# Fitting an antibody Fv to a PucR family regulator

A tyrosine stands out on one helix of this target, offering both an aromatic face and a hydroxyl, with two arginines and a glutamate just beyond it. The protein is a PucR family transcriptional regulator from an unclassified Pseudomonas, possibly just one domain. All structures and outcomes here are computational predictions, plausible guesses rather than measured results.

Target: MLGALADYDLQQGGQLQHTLRVFLEQNRAWQKSAQRLNVHKQTLVYRIRRIEEITGRSLDLTEDVAILRIAFCSAEIAGISGVSE

Starting Fv: VH: DVQLQESGPSLVKPSQTLSLTCSVTGDSDDVILWSWIRKFPGNRLEYMGYVIYDGNTRYNPSLKSRISITRDTSKNQYYLDLNSVTTEDTATYYCANDTLEYWGQGTLVTVSA VL: DIVLTQSPATLSVTPGNSVSLSCRASQSVNRSLHWYQQKSHESPRLLIKYASQLVSGIPSRFSGSGSGTDFTLSINSVETEDFGMYFCQQGLSGIKTFGGGTKLEIK

Predicted starting complex, target first:
């Protein structure tokens, strides 16, 4: 699932994986996440919608959020290069 | 909540341009992509295309260059233009948000001489 | 192009019985498959998003399952208000597409 975001980001020059990491780190706070990413709120909303479609996970659902958090932890343990910590 | 309402003519002659307006009211800050969908007689749904907050568009290839979707952010209105219509364009037209959770009531447009 | 094939085209059921509606995608859409109900003279109503997530306000007798190419909408103990059209919709590919629909009607 993070692999699909990484593939999209490579092909489209996007930052969806990084956006997701920041959004989760900020406990899904829209304004704080937008400020940390240095984007308008509308850009963040658009990216989050793309992330949800690509991963098939809803960021409104606690189970899906937990799955996505675990995916980032697993990628770091496996040594998979990703967005800077 | 977001509310969407389609408006425009209910009858259009063949070869003319079908022009519809979607008016958006309520809490629209979270609506960043505006969609047009139509339902043909016989209950087939077709996603026509969208415009996003920055003005960029994407259209269903089946509509080729006949379709144009535009916006007027000052009026909170979004527009569909479909050129060179035929009787096959007779349908109920809906506008909707990015997640297709909020839909207008739909407007029936008949293309008839 | 992702084609969604719904079956059956028409499903007749006696209220109180349970049914399952099928949607098959021509290629994997992961979990990005959504279900809508449309009754006569109404707009489509979102029931299930991302294959299995019940939308707030939708009765719990509706459920969704599947991933990849094969998806099912289930209605446990159909009520008279459930009759109408049901559509699946994929959102993974750039232009969204809908299935052809299943008409749920009283037996």
């Amino acid at each position: 699932m993070l692999g699909a975001l990484a593939d999209y980001d490579l092909q489209q020059g996007g930052q969806l994986q990084h956006t997701l990491r920041v959004f989760l780190e900020q406990n899904r706070a829209w304004q704080k996440s937008a400020q940390r990413l240095n984007v308008h709120k509308q850009t963040l909303v658009y990216r989050i919608r793309r992330i949800e479609e690509i991963t098939g996970r809803s960021l409104d659902l606690t189970e899906d959020v937990a799955i996505l958090r675990i995916a980032f932890c697993s990628a770091e343990i496996a040594g998979i290069s990703g967005v800077s910590e | 909540d977001v509310q969407l309402q389609e408006s425009g003519p209910s009858l259009v002659k063949p070869s003319q341009t079908l022009s519809l307006t979607c008016s958006v009211t309520g809490d629209s800050d979270d609506v960043i992509l505006w969609s047009w969908i139509r339902k043909f007689p016989g209950n087939r749904l077709e996603y026509m295309g969208y415009v996003i907050y920055d003005g960029n568009t994407r259209y269903n290839p089946s509509l080729k260059s006949r379709i144009s979707i535009t916006r007027d952010t000052s009026k909170n209105q979004y527009y569909l233009d479909l050129n060179s219509v035929t009787t096959e364009d007779t349908a109920t037209y809906y506008c909707a948000n990015d997640t297709l959770e909020y839909w207008g009531q739909g407007t029936l447009v008949t293309v008839s001489a | 192009d992702i084609v969604l094939t719904q079956s059956p085209a028409t499903l007749s059921v006696t209220p109180g019985n349970s049914v399952s509606l099928s949607c098959r995608a021509s290629q994997s859409v992961n979990r990005s498959l959504h279900w809508y109900q449309q009754k006569s003279h109404e707009s489509p109503r979102l029931l299930i998003k991302y294959a299995s997530q019940l939308v707030s306000g939708i009765p719990s007798r509706f459920s969704g399952s599947g991933s990849g190419t094969d998806f099912t909408l289930s209605i446990n103990s159909v009520e008279t208000e459930d009759f109408g059209m049901y559509f699946c919709q994929q959102g993974l590919s750039g232009i969204k597409t809908f299935g052809g629909g299943t008409k749920l009607e009283i037996k």

Numbering is sequential along each chain. Antibody residues carry HC (heavy chain) or LC (light chain), and unlabelled residues are the target's. Initially the HC covers Gln42, Val45, Tyr46 and Arg49, while the LC meets the helix end at Glu53 and the loop beyond. Each candidate is built on and compared with the current lead, at first the starting Fv.

## The two flanks of the site

LC Arg31Phe + LC Leu92Phe is expected to hurt badly. LC Arg31 hydrogen bonds to the Gly56 backbone and LC Leu92 rests on Ile54, but the candidate finds no reliable pose. Phenylalanine lacks arginine's hydrogen bond donors, which may matter.

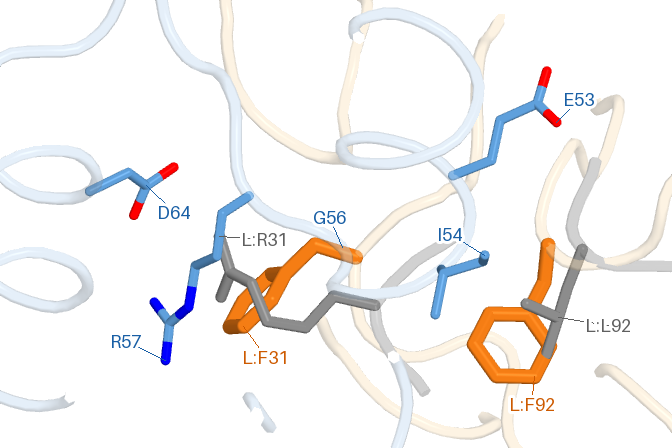
LC Arg31Phe and LC Leu92Phe near Ile54 and Gly56, with old side chains gray, new ones orange and target residues blue. Each close-up shows one of several predicted models, with close polar atoms joined by dashes; some don't hold up in repeat predictions, and the text doesn't count them.

HC Ile32Val + HC Tyr53Trp + LC Asn30Gln is expected to hurt. The valine keeps isoleucine's partners, but the tryptophan loses the hydrogen bond to Thr43, and the longer glutamine loses the one to the Ile54 backbone. HC Ile52 also leaves Tyr46.

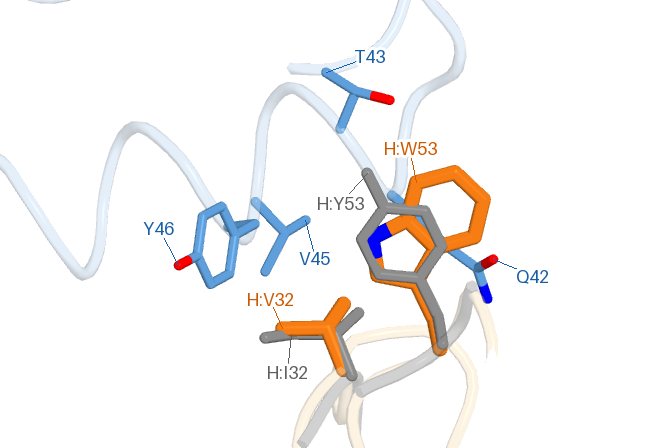
HC Ile32Val and HC Tyr53Trp beside Gln42, Thr43, Val45 and Tyr46.

HC Val31Gln + HC Ile32Ala is expected to help and becomes the current lead. The alanine gives up Gln42 but still sits against Val45 and Tyr46, which the larger isoleucine also covered. The glutamine, replacing a residue without steady contact, grazes Gln42 and Val45. Less bulk at HC 32 may let the loop settle better, though LC Tyr50 loses its hydrogen bond to Glu53.

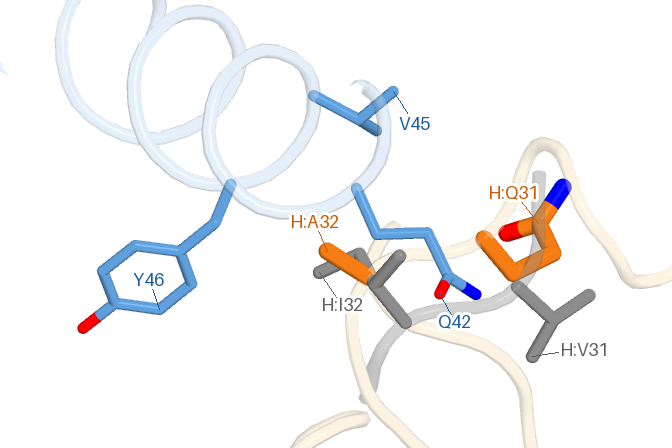
HC Val31Gln and HC Ile32Ala with Gln42, Val45 and Tyr46.

## Around Arg49, Arg50 and Glu53

LC Gly91His + LC Ser93Gly is expected to hurt considerably. The histidine leans on Glu53 and loses glycine's backbone hydrogen bond to Arg50, while LC 93 loses a faint touch there. A ring may be too large for LC 91, or the new glycine may loosen the loop.

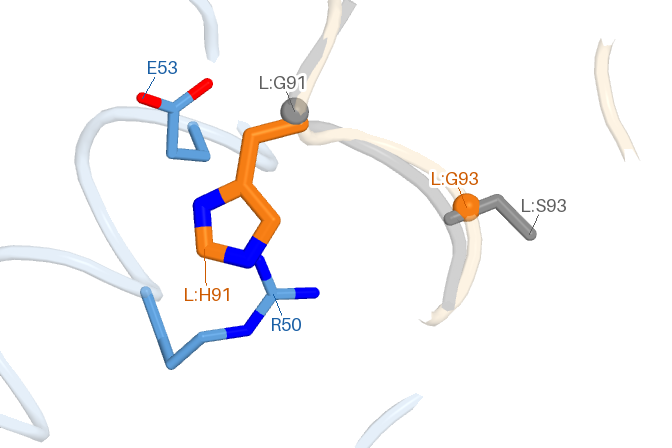
LC Gly91His and LC Ser93Gly near Arg50 and Glu53.

For HC Asp98Lys + LC Tyr50His + LC Leu92Asn, the expectation is serious harm, with no dependable pose. The lysine puts positive charge where aspartate paired with Arg49. The other mutations shrink the ring covering Glu52 through Ser58 and make Ile54's hydrophobic partner polar. Any could be responsible.

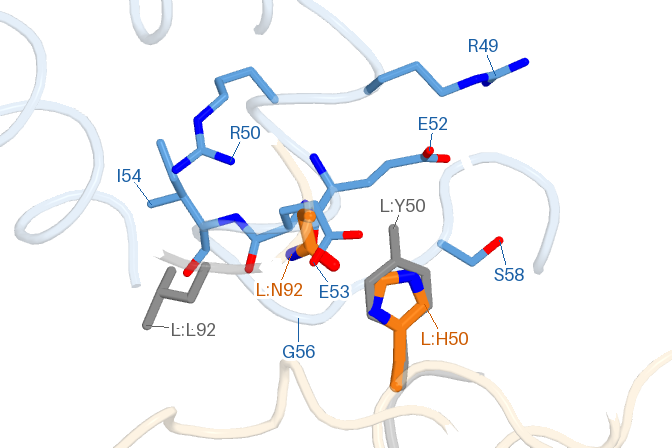
LC Tyr50His and LC Leu92Asn overlaid on the lead's pose, near Glu52, Glu53, Ile54 and Gly56.

LC Arg31Glu + LC Ser32Tyr + LC Gln53Leu is also expected to hurt badly. The model cannot place it confidently, although glutamate removes a like charge beside Arg57. LC Ser32 hydrogen bonds to the Glu53 backbone, where tyrosine plausibly lacks room. Whether leucine could take over glutamine's contact with Leu61 stays unknown.

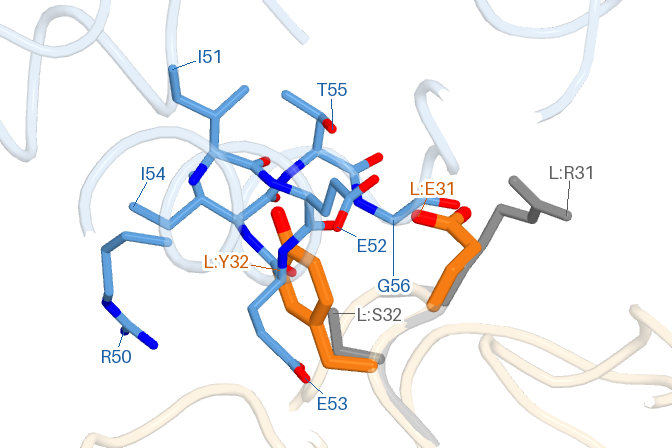
LC Arg31Glu and LC Ser32Tyr overlaid on the lead's pose, beside Glu53 through Gly56.

HC Asp98Ser + LC Gly91Ala + LC Gly94Asp is expected to help, and all three carry forward. The serine surrenders the Arg49 salt bridge, but LC Asp94, previously without steady contact, picks it up despite lying near Glu53. The alanine trades a backbone hydrogen bond to Arg50 for packing on Glu53. HC Leu33 now meets Arg49 and HC Tyr50 hydrogen bonds to Tyr46, so the benefit may be spread across the interface.

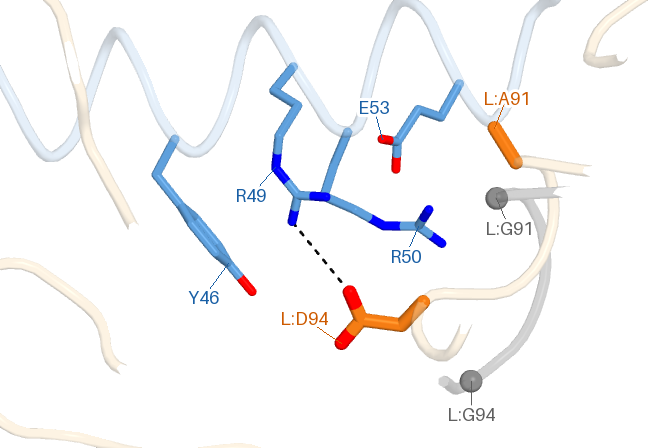
LC Gly91Ala and LC Gly94Asp among Tyr46, Arg49, Arg50 and Glu53.

A large setback is expected from LC Ser32Lys + LC Gln53Asn + LC Leu92Tyr. No convincing pose remains to show the old contacts with Glu53, Leu61 and Ile54. Lysine looks complementary to Glu53, but serine binds that residue's backbone, so fit probably matters more than charge.

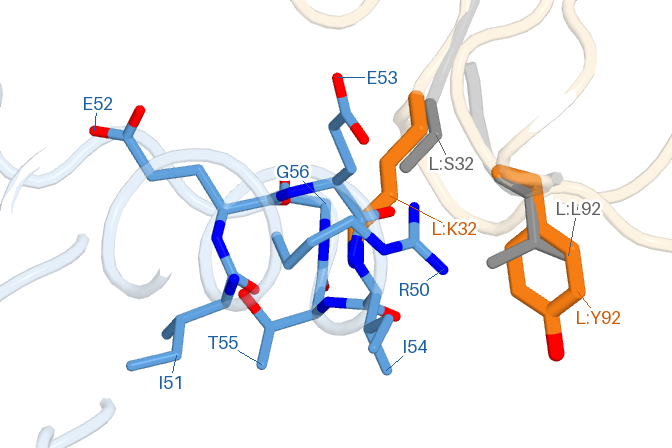
LC Ser32Lys and LC Leu92Tyr overlaid on the lead's pose, near Arg50, Glu53 and Ile54.

HC Ser98Gln + LC Ser32Tyr + LC Lys49Asn is expected to hurt severely, again leaving the pose unresolved. HC Ser98 and framework residue LC Lys49 only brush Arg49 and Asp60, respectively. That makes the tyrosine, replacing a hydrogen-bonded serine, the likelier cause.

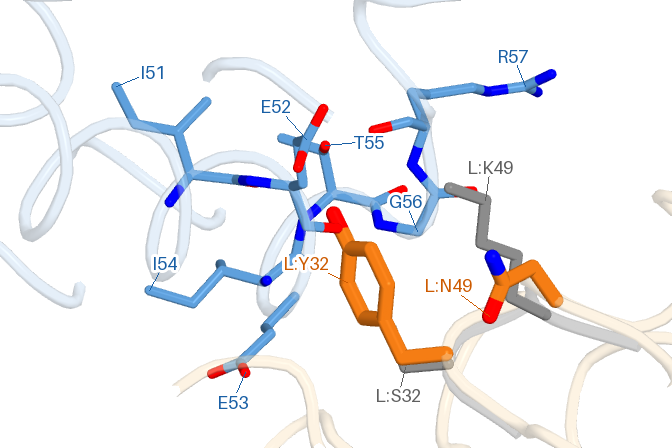
LC Ser32Tyr and LC Lys49Asn overlaid on the lead's pose, along Glu52 through Arg57.

## The Gly56 loop and its neighbours

HC Tyr50Trp + LC Tyr50Phe is expected to hurt. Both rings still pack, the phenylalanine adding Glu53 to Glu52 and Gly56, but the tryptophan loses the hydrogen bond to Tyr46. LC Arg31 also loses its bond to Gly56, and LC Asp94 switches from Arg49 to Arg50. The missing hydrogen bonds may account for the cost.

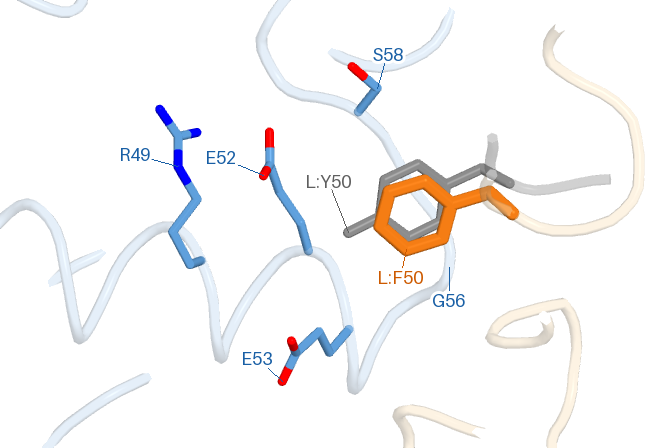
LC Tyr50Phe against Glu52, Glu53 and Gly56.

LC Arg31Lys + LC Ser32Glu is expected to do major harm, and yields no trustworthy pose. Both original residues hydrogen bond to target backbone, at Gly56 and Glu53. Lysine keeps arginine's charge without its geometry, while glutamate brings bulk and negative charge close to Glu53.

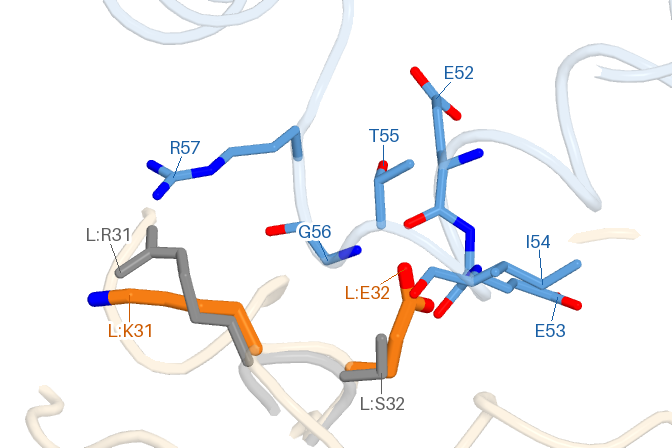
LC Arg31Lys and LC Ser32Glu overlaid on the lead's pose, beside Glu53, Gly56 and Arg57.

With HC Ile52Leu + LC Tyr50Val + LC Asp94Trp, binding is expected to suffer greatly. The mutations reshape a partner of Tyr46, remove the ring over Glu52 and Gly56, and eliminate the charge paired with Arg49. Without a credible pose, their effects cannot be separated.

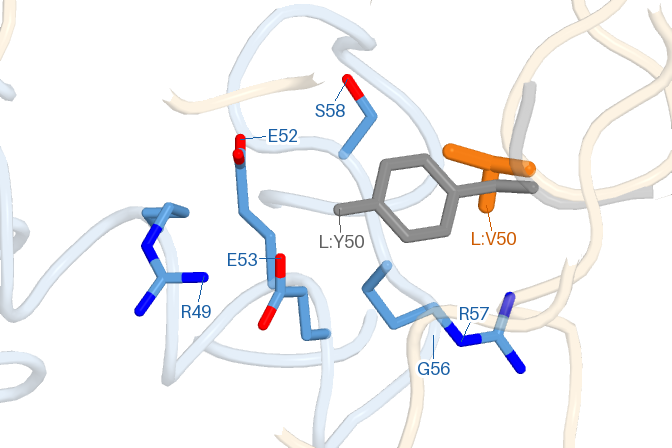
LC Tyr50Val overlaid on the lead's pose, near Glu52, Glu53 and Gly56.

HC Ser98Gln + LC Gln53Trp + LC Ala91His is expected to hurt badly too. All three enlarge side chains, facing Arg49, Leu61 and Glu53 respectively, and no firm pose emerges. Histidine at LC 91 again accompanies a poor result, suggesting limited space.

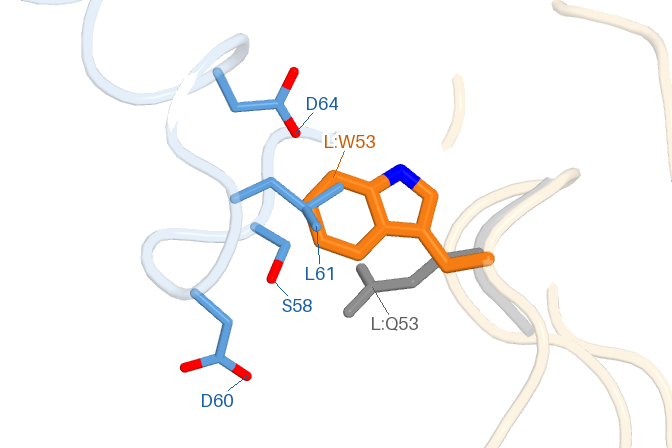
LC Gln53Trp overlaid on the lead's pose, near Ser58, Asp60 and Leu61.

HC Asp30Phe + LC Tyr50Pro + LC Gln53Glu is expected to hurt. The phenylalanine exchanges a Lys41 salt bridge for packing on Trp30, the proline keeps Gly56 but loses Glu52, and the glutamate stays on Leu61. LC Asp94 moves to Tyr8 and Arg50, while HC Gln31 loses its backbone bond to Gln42. Thinner coverage at both flanks may be the problem.

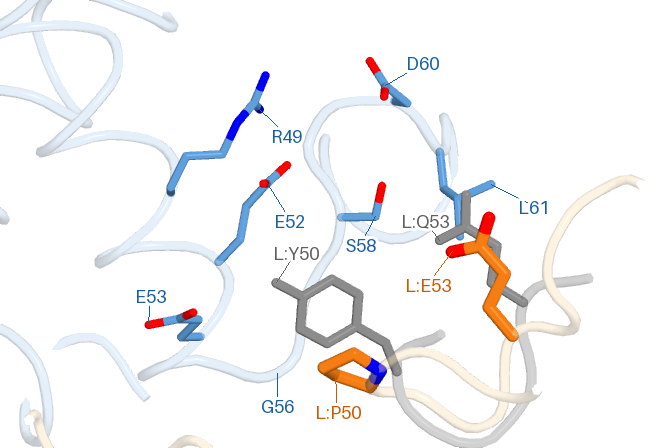
LC Tyr50Pro and LC Gln53Glu near Glu52, Gly56 and Leu61.

## The Gln42 face and LC CDR3

HC Gln31Val + HC Leu100Met + LC Leu92Phe is expected to help, giving a new current lead. The restored valine keeps the backbone bond to Gln42 and adds packing, and HC Asp29 and HC Ala32 gain backbone bonds there too. This closer fit may outweigh lost contacts with Lys41, Leu61 and Arg49. The phenylalanine keeps leucine's contacts with Arg50 and Ile54, and HC 100 still has no steady contact. Since LC Phe92 is tolerated here, LC Arg31Phe looks the likelier culprit in the first candidate.

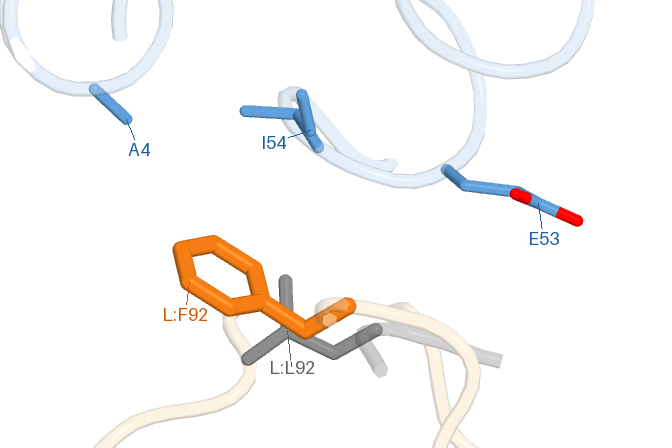
LC Leu92Phe with Ala4, Glu53 and Ile54.

HC Asp29Pro + HC Tyr53Trp + LC Ser32Asn is expected to hurt. The asparagine preserves serine's Glu53 contacts and the tryptophan adds a hydrogen bond to His40. However, the proline loses the backbone bond to Gln42, and HC Asp30 and HC Ala32 leave Val45, suggesting a disturbed loop.

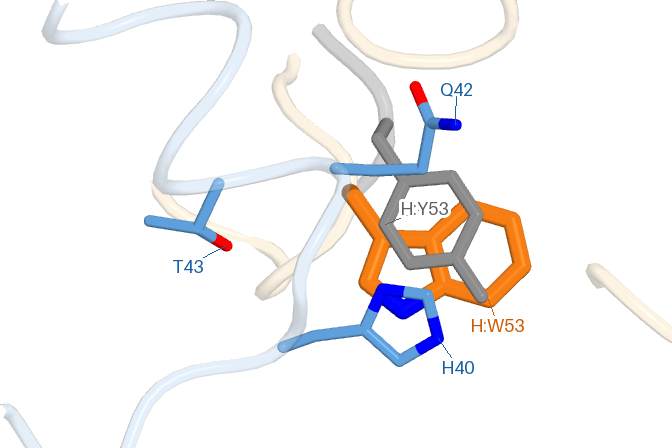
HC Tyr53Trp beside His40, Gln42 and Thr43.

HC Val31Phe + LC Asp94Gln is expected to make little difference, so the current lead stays. The phenylalanine keeps valine's Gln42 contacts. The glutamine retains aspartate's hydrogen bond to Tyr8 and packs on Arg50 in place of a salt bridge, so that charge appears dispensable here.

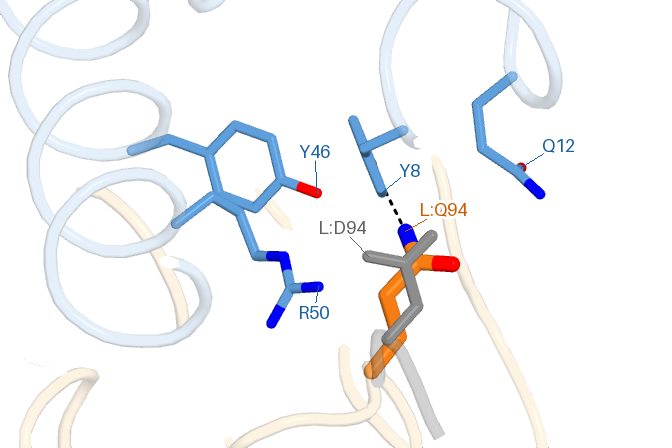
LC Asp94Gln among Tyr8, Gln12, Tyr46 and Arg50.

No real change is expected from HC Val31Leu + HC Tyr50Gln, which is not kept. Leucine holds Gln42 as valine does. The glutamine gives up tyrosine's hydrogen bond and most of its packing on Tyr46, perhaps offset by a new bond from HC Ser98 to Arg49.

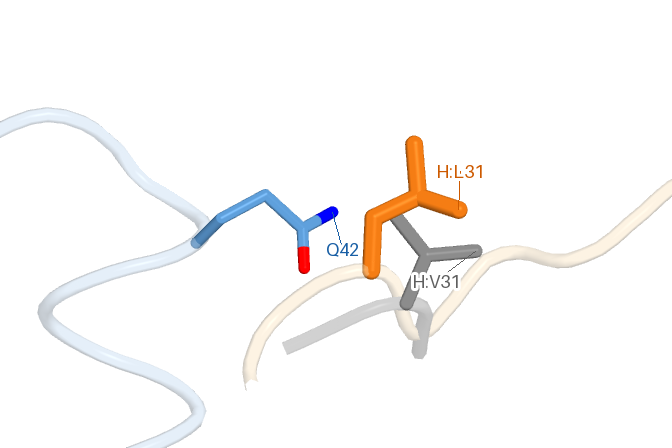
HC Val31Leu next to Gln42.

## What this target wants

The best design differs from the start by HC Ile32Ala + HC Asp98Ser + HC Leu100Met + LC Gly91Ala + LC Leu92Phe + LC Gly94Asp. It is predicted to bind far better, with a moderately confident interface.

Final Fv: VH: DVQLQESGPSLVKPSQTLSLTCSVTGDSDDVALWSWIRKFPGNRLEYMGYVIYDGNTRYNPSLKSRISITRDTSKNQYYLDLNSVTTEDTATYYCANSTMEYWGQGTLVTVSA VL: DIVLTQSPATLSVTPGNSVSLSCRASQSVNRSLHWYQQKSHESPRLLIKYASQLVSGIPSRFSGSGSGTDFTLSINSVETEDFGMYFCQQAFSDIKTFGGGTKLEIK

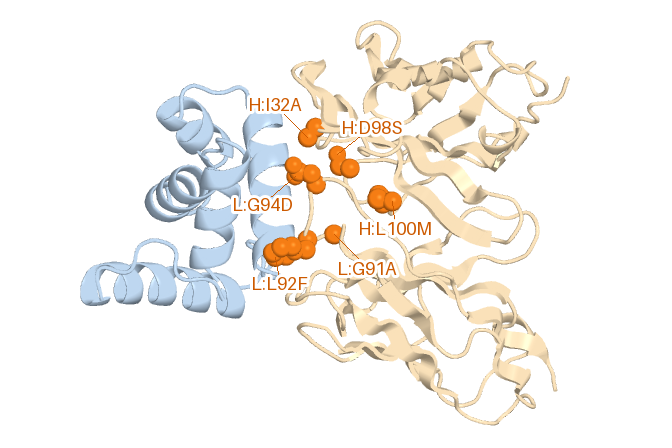
The final complex, with the target pale blue, the binder pale orange and side chains that differ from the start as orange spheres.

The predictions favor an HC CDR1 whose backbone hydrogen bonds to Gln42, with a small alanine at HC 32 against Val45 and Tyr46. HC 31 accepts valine, leucine or phenylalanine. HC Leu33 and HC Ile52 add hydrophobic packing on Tyr46, while HC Tyr50 appears replaceable.

On the other flank, they favor LC Asn30 and a small LC Ser32 bonding to target backbone, with LC Arg31 and an aromatic LC Tyr50 over Gly56. LC CDR3 does best with alanine at 91 against Glu53, a hydrophobic side chain at 92 on Ile54, and aspartate or glutamine at 94 reaching Tyr8 and Arg50. LC Lys96 pairs with Glu53.

The changes to avoid are bulky or charged residues at LC 32, histidine at LC 91, replacing LC Arg31 or LC Tyr50, and proline at HC 29. Each was tried only alongside other mutations, so these warnings are inferences from recurring patterns and lost contacts.